# Mutating a nanobody against a Campylobacterales chemotaxis protein

The target was a chemotaxis protein from Campylobacterales, possibly a single domain of it, and the binder was a 113-residue nanobody. Every structure and binding outcome described here was computed, not measured.

Target sequence: MAIDNSSYDSLENTYVKIQEFFDKNQLKAEHSAMIVKHEELAELLESFDVEALEEQSKDINALHKQLDEIKEVSEKIVENLNDVGDSVSSATKVASGLDEVFLKITKIIV

Starting nanobody: QVQLVESGGGLVQPGRSLRLSCAASGYTGIFARMAWYRQAPGKQRELVASIDLFLITNYADSVKGRFTISRDNGKNTVYLQMNSLKPEDTAVYYCNVGRDDYWGQGTQVTVSS

Residues are numbered sequentially along each chain, not by an antibody scheme. The site was largely helical, with a charged stretch (target K37, E39, E40, E43 and E46) beside a hydrophobic patch (target L44, F48, L53, F102 and I105). The nanobody's CDR1 lay across the site, CDR2 met the hydrophobic patch, and CDR3 faced the glutamates. Each design carried one mutation and was compared with the reference, the best design up to that point.

## T28I

Predicted binding after T28I was far worse than that of the starting nanobody. In CDR1, T28 had only grazed target K37 and D99, and the mutant had no reliable pose. Isoleucine keeps threonine's branching but lacks its hydroxyl, probably a poor exchange beside charged residues.

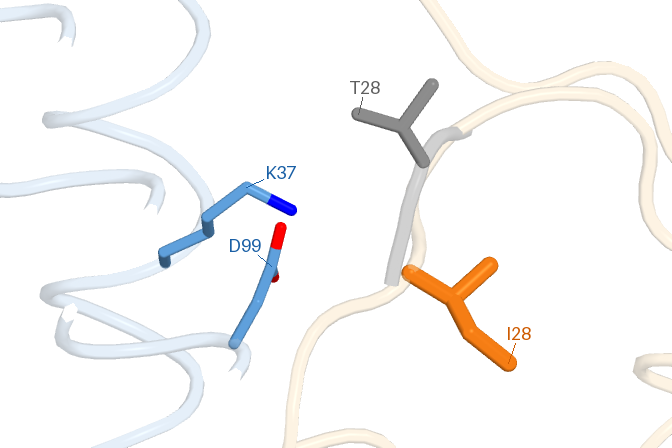
T28I laid onto the earlier pose near target K37 and D99, with the old side chain gray, the new one orange and target residues blue. Here and below, any dashes link polar atoms that lie close in one sampled model; the text counts only contacts that most of the models share.

## L53F

The modelled effect of L53F was strongly detrimental. Binder L53, in CDR2, had packed against target F102 and I105, whereas phenylalanine rested on T106 and the pose shifted. Binder Y27 and F31 found new contacts, but I30 left target L103 and T106, and A32 lost its backbone hydrogen bond to target E40. The ring was probably too bulky for the original arrangement.

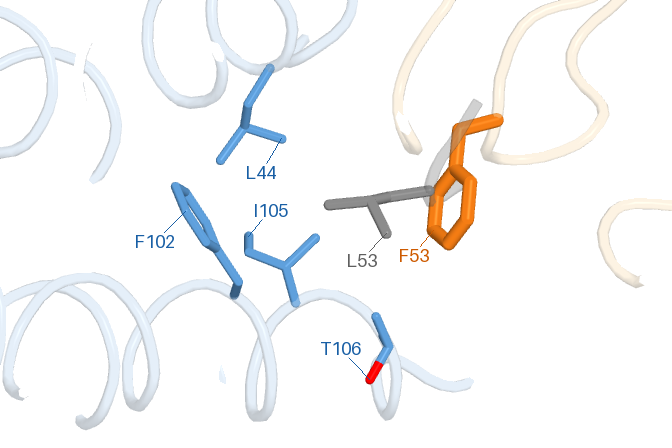
L53F with target L44, F102, I105 and T106.

## F31G

With F31G, predicted binding weakened sharply. Although this CDR1 phenylalanine had made only marginal contact with target E40, the glycine mutant could not be placed with confidence. So small a contact hardly explains the loss, and the ring may instead have supported the loop's shape.

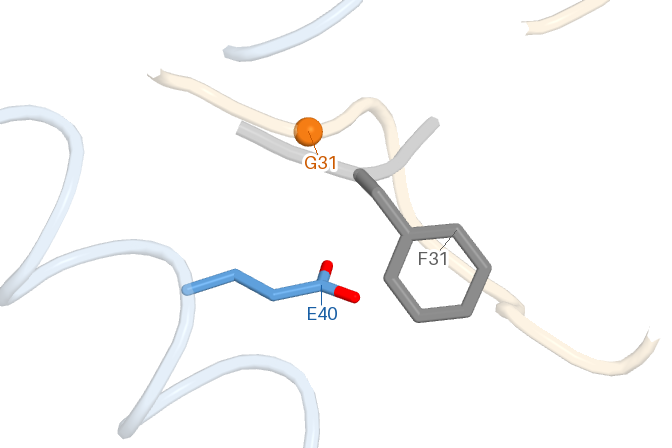
F31G beside target E40.

## R33K

Computed binding after R33K was better than that of the reference, and the mutation was carried forward. In CDR1, R33 had packed against target E43, while lysine only brushed E40 and E43. Elsewhere, binder T28 gained a hydrogen bond to target K37. Lysine keeps a positive charge near the glutamates, and its smaller head group may have let the loop settle more closely.

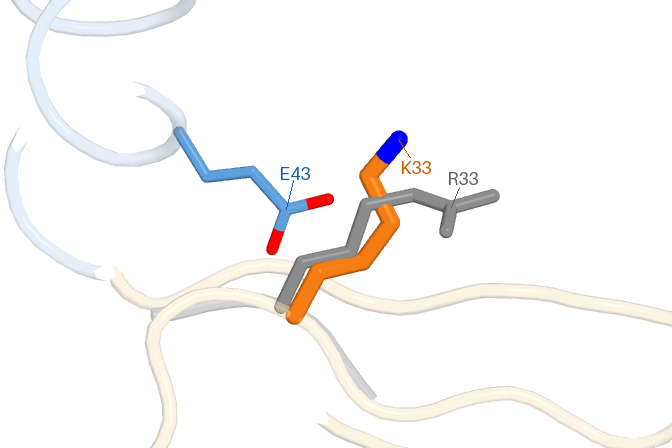
R33K beside target E43.

## Y27L

The predicted effect of Y27L was very unfavorable. The CDR1 tyrosine had lain against target V36 and K37, but leucine held no stable contact. Binder A32 traded packing on target E43 for E40, T28 lost its bond to target K37, and binder L53 left target T106. Leucine apparently could not replace the ring's reach and flat face.

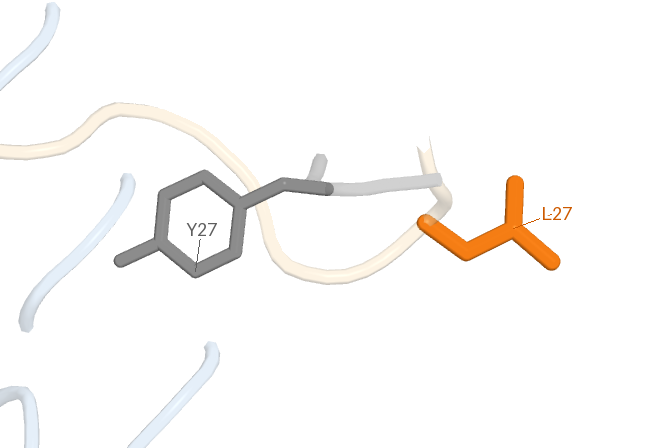
Y27L, with the old binder laid onto the new pose and no target residue near enough to draw.

## G29L

With G29L, modelled binding fell steeply. G29 had sat in CDR1 just within reach of target K37 and D99, and the mutant had no dependable pose. Glycine fits tight spaces and allows backbone angles that other residues resist, and either property could have mattered here.

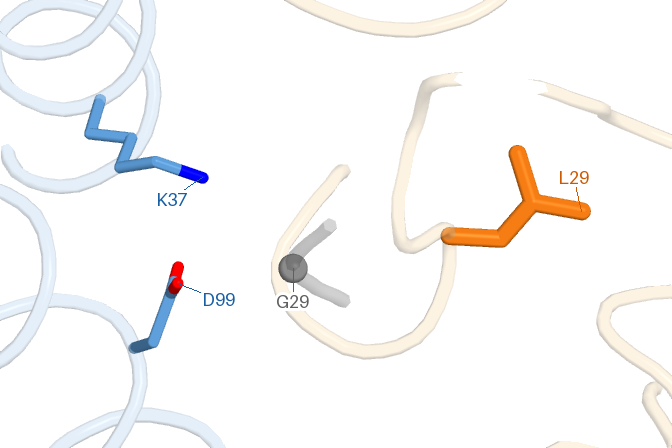
G29L laid onto the earlier pose near target K37 and D99.

## Y102F

Predicted binding after Y102F surpassed that of the reference, so it joined R33K. Binder Y102, in CDR3, had scarcely reached target V36, whereas phenylalanine packed against it. Removing the hydroxyl plausibly let the ring sit more comfortably on this nonpolar side chain.

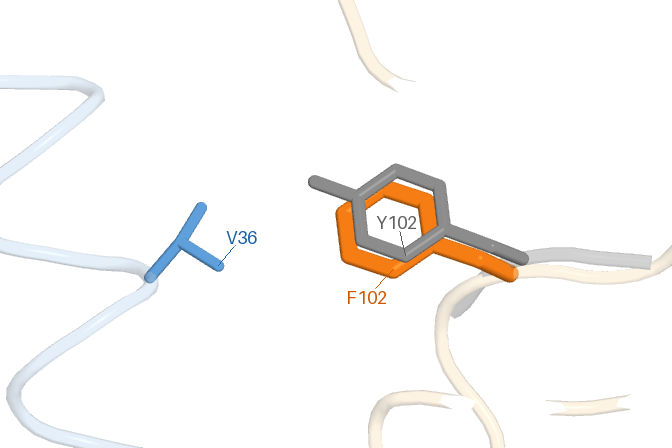
Y102F beside target V36.

## T28R

The computed effect of T28R was detrimental. In the reference, T28 now hydrogen-bonded to both target K37 and D99, but arginine kept only a backbone bond to K37. Binder I30 also lost target F102, and binder L53 lost target T106. No salt bridge to D99 appeared. Together with T28I, this suggested that the position suits a short hydroxyl-bearing side chain.

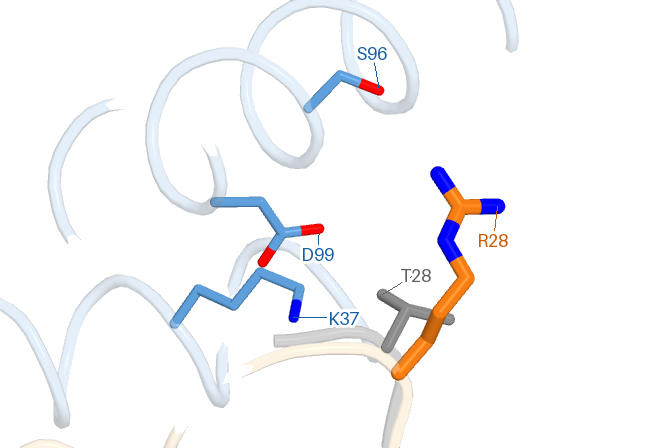
T28R with target K37, S96 and D99.

## Y27A

With Y27A, predicted binding weakened greatly. Alanine kept none of the tyrosine's steady packing on target V36 and K37. Binder D101 came to rest on V36, but T28, I30 and A32 lost contacts with target K37, F102 and E43, respectively. As with leucine, the damage spread along CDR1, implying that the ring helped position the loop.

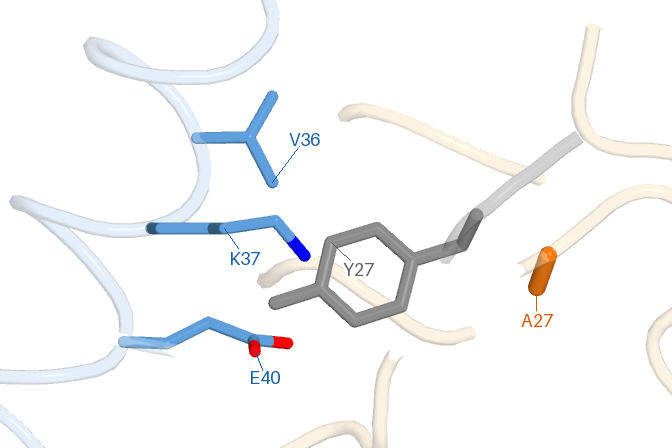
Y27A with target V36, K37 and E40.

## F31A

Modelled binding after F31A was much poorer than that of the reference. F31 by now packed on target E40, which alanine only skimmed. Binder Y27 exchanged its packing on target K37 for a hydrogen bond to E40, and T28 was left with a backbone bond to K37 in place of its bonds to K37 and D99. Alongside F31G, this pointed to a need for bulk to organize CDR1.

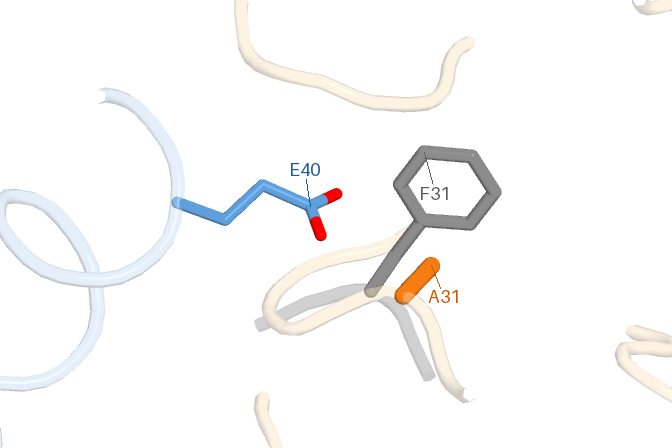
F31A beside target E40.

## F54E

The predicted effect of F54E was severely detrimental. From CDR2, F54 had nestled among target L44, S47, F48, L53, I105 and I109, and the glutamate mutant found no convincing pose. Burying a carboxylate in such a nonpolar pocket would be costly, especially on an already acidic target.

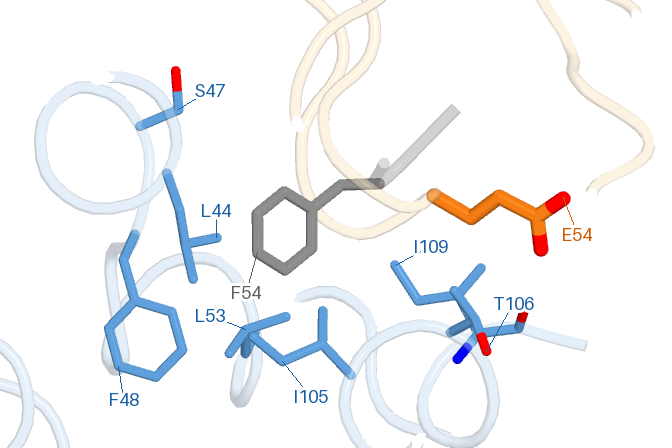
F54E with target L44, S47, F48, L53, I105, T106 and I109.

## A32L

With A32L, computed binding dropped sharply. In CDR1, A32 had hydrogen-bonded through its backbone to target E40 while packing on E43 and L44. The mutant's pose was uncertain. With the backbone so near the target helix, there was probably no room for leucine.

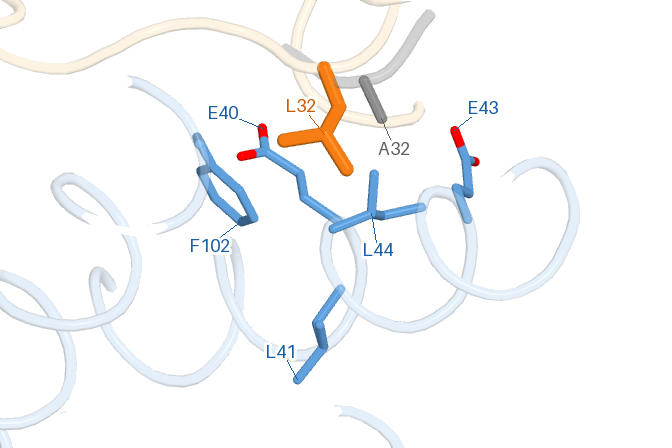
A32L with target E40, L41, E43, L44 and F102.

## F54I

Predicted binding after F54I fell far below that of the reference. Where phenylalanine had filled the hydrophobic pocket, isoleucine made only glancing contact with target L53 and I105. Binder T28 also lost its bonds to target K37 and D99, and I30 left target F102. Hydrophobicity alone seemed insufficient, so the pocket probably needs the ring's size and shape.

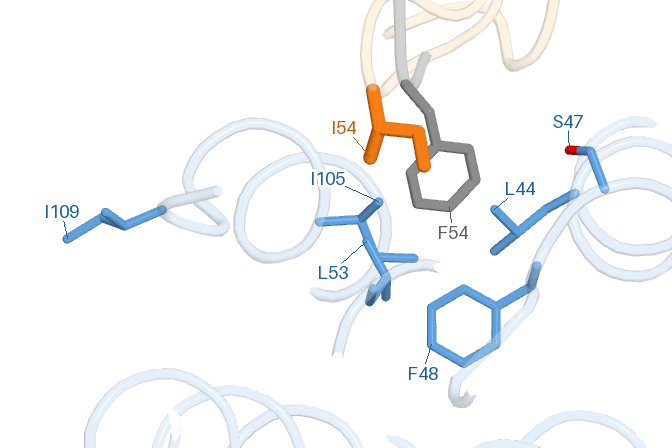
F54I with target L44, S47, F48, L53, I105 and I109.

## L53I

The modelled effect of L53I was favorable, and it was kept alongside R33K/Y102F. At binder position 53, leucine and isoleucine both packed on target F102, I105 and T106, so the contacts did not explain the gain. Branching nearer the backbone may have improved the fit or steadied CDR2.

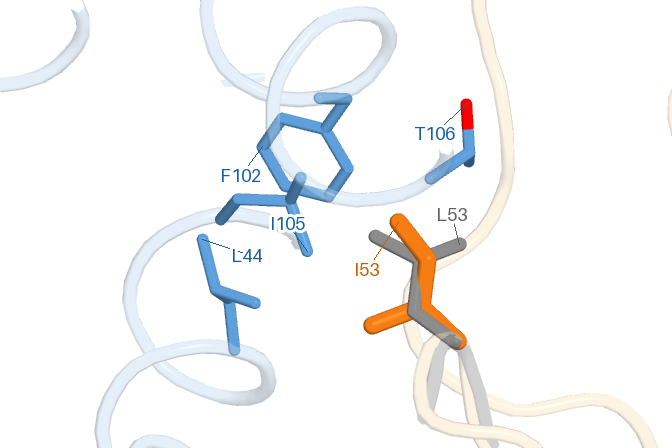
L53I with target L44, F102, I105 and T106.

## G29Q

With G29Q, predicted binding weakened drastically. Glycine's light contact with target K37 and D99 gave way to a model with no trustworthy pose. Polar glutamine fared like nonpolar leucine, suggesting a problem of space or backbone geometry rather than polarity.

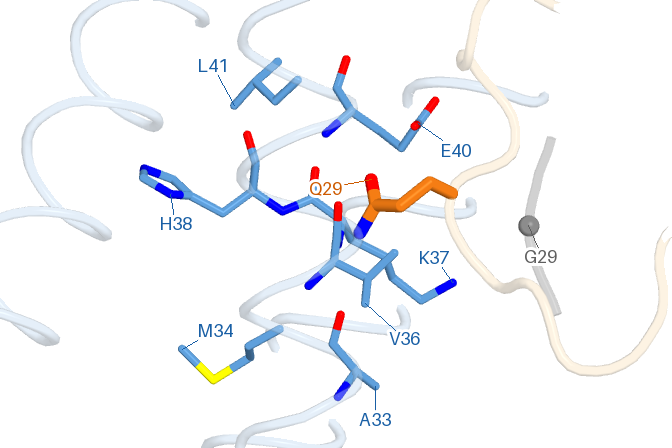
G29Q laid onto the earlier pose near target A33, M34, V36, K37, H38, E40 and L41.

## I53N

Computed binding after I53N was far worse than that of the reference. Isoleucine had packed on target F102, I105 and T106, and the asparagine mutant could not be positioned reliably. Its amide is not much different in size, but would probably shed water on this mostly nonpolar surface without finding good partners.

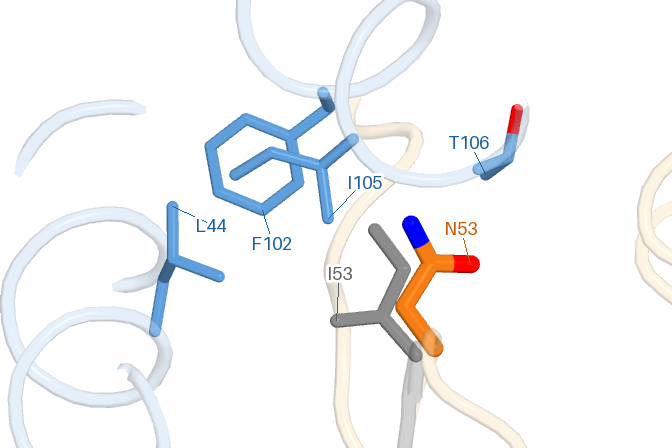
I53N laid onto the earlier pose near target L44, F102, I105 and T106.

## The resulting complex

The best design was R33K/L53I/Y102F. It was predicted to bind far better than the starting nanobody, with a confidently modelled interface.

Final nanobody: QVQLVESGGGLVQPGRSLRLSCAASGYTGIFAKMAWYRQAPGKQRELVASIDIFLITNYADSVKGRFTISRDNGKNTVYLQMNSLKPEDTAVYYCNVGRDDFWGQGTQVTVSS

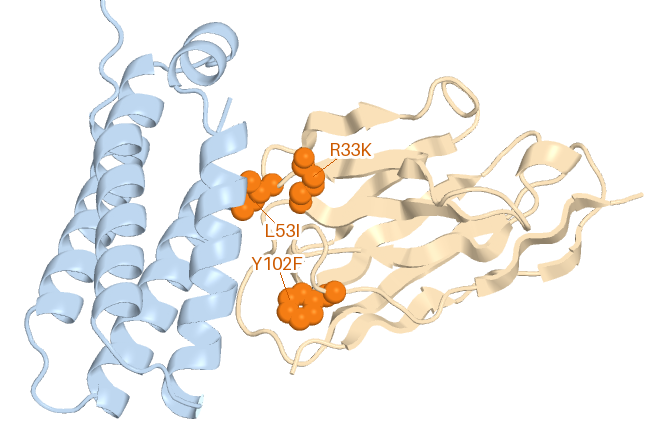
The whole final complex, with the target pale blue, the binder pale orange and the side chains that differ from the start as orange spheres.

## What the target wants from a binder

At the hydrophobic patch, the predictions favored phenylalanine at binder position 54 and a medium-sized aliphatic residue, best isoleucine, at 53, against target F102, I105 and T106. They disfavored a smaller or charged residue at 54, and an aromatic or polar one at 53.

Along CDR1, they favored the rings of Y27 on target V36 and K37 and of F31 on target E40, with T28 hydrogen-bonding to target K37 and D99. G29 and A32 were best left small, the latter bonding through its backbone to E40. Trimming the rings, enlarging the small residues or replacing the threonine all lowered predicted binding. Lysine was preferred to arginine at binder position 33, and phenylalanine to tyrosine at CDR3 position 102, against target V36.

Binder I30 packed on target F102, L103 and T106, binder R99 formed a salt bridge with target E46, and binder D101 stayed near the like-charged target E39, but these positions went untested. Overall, the predictions favored conservative refinements of shape that left the hydrophobic pocket filled and CDR1 in place.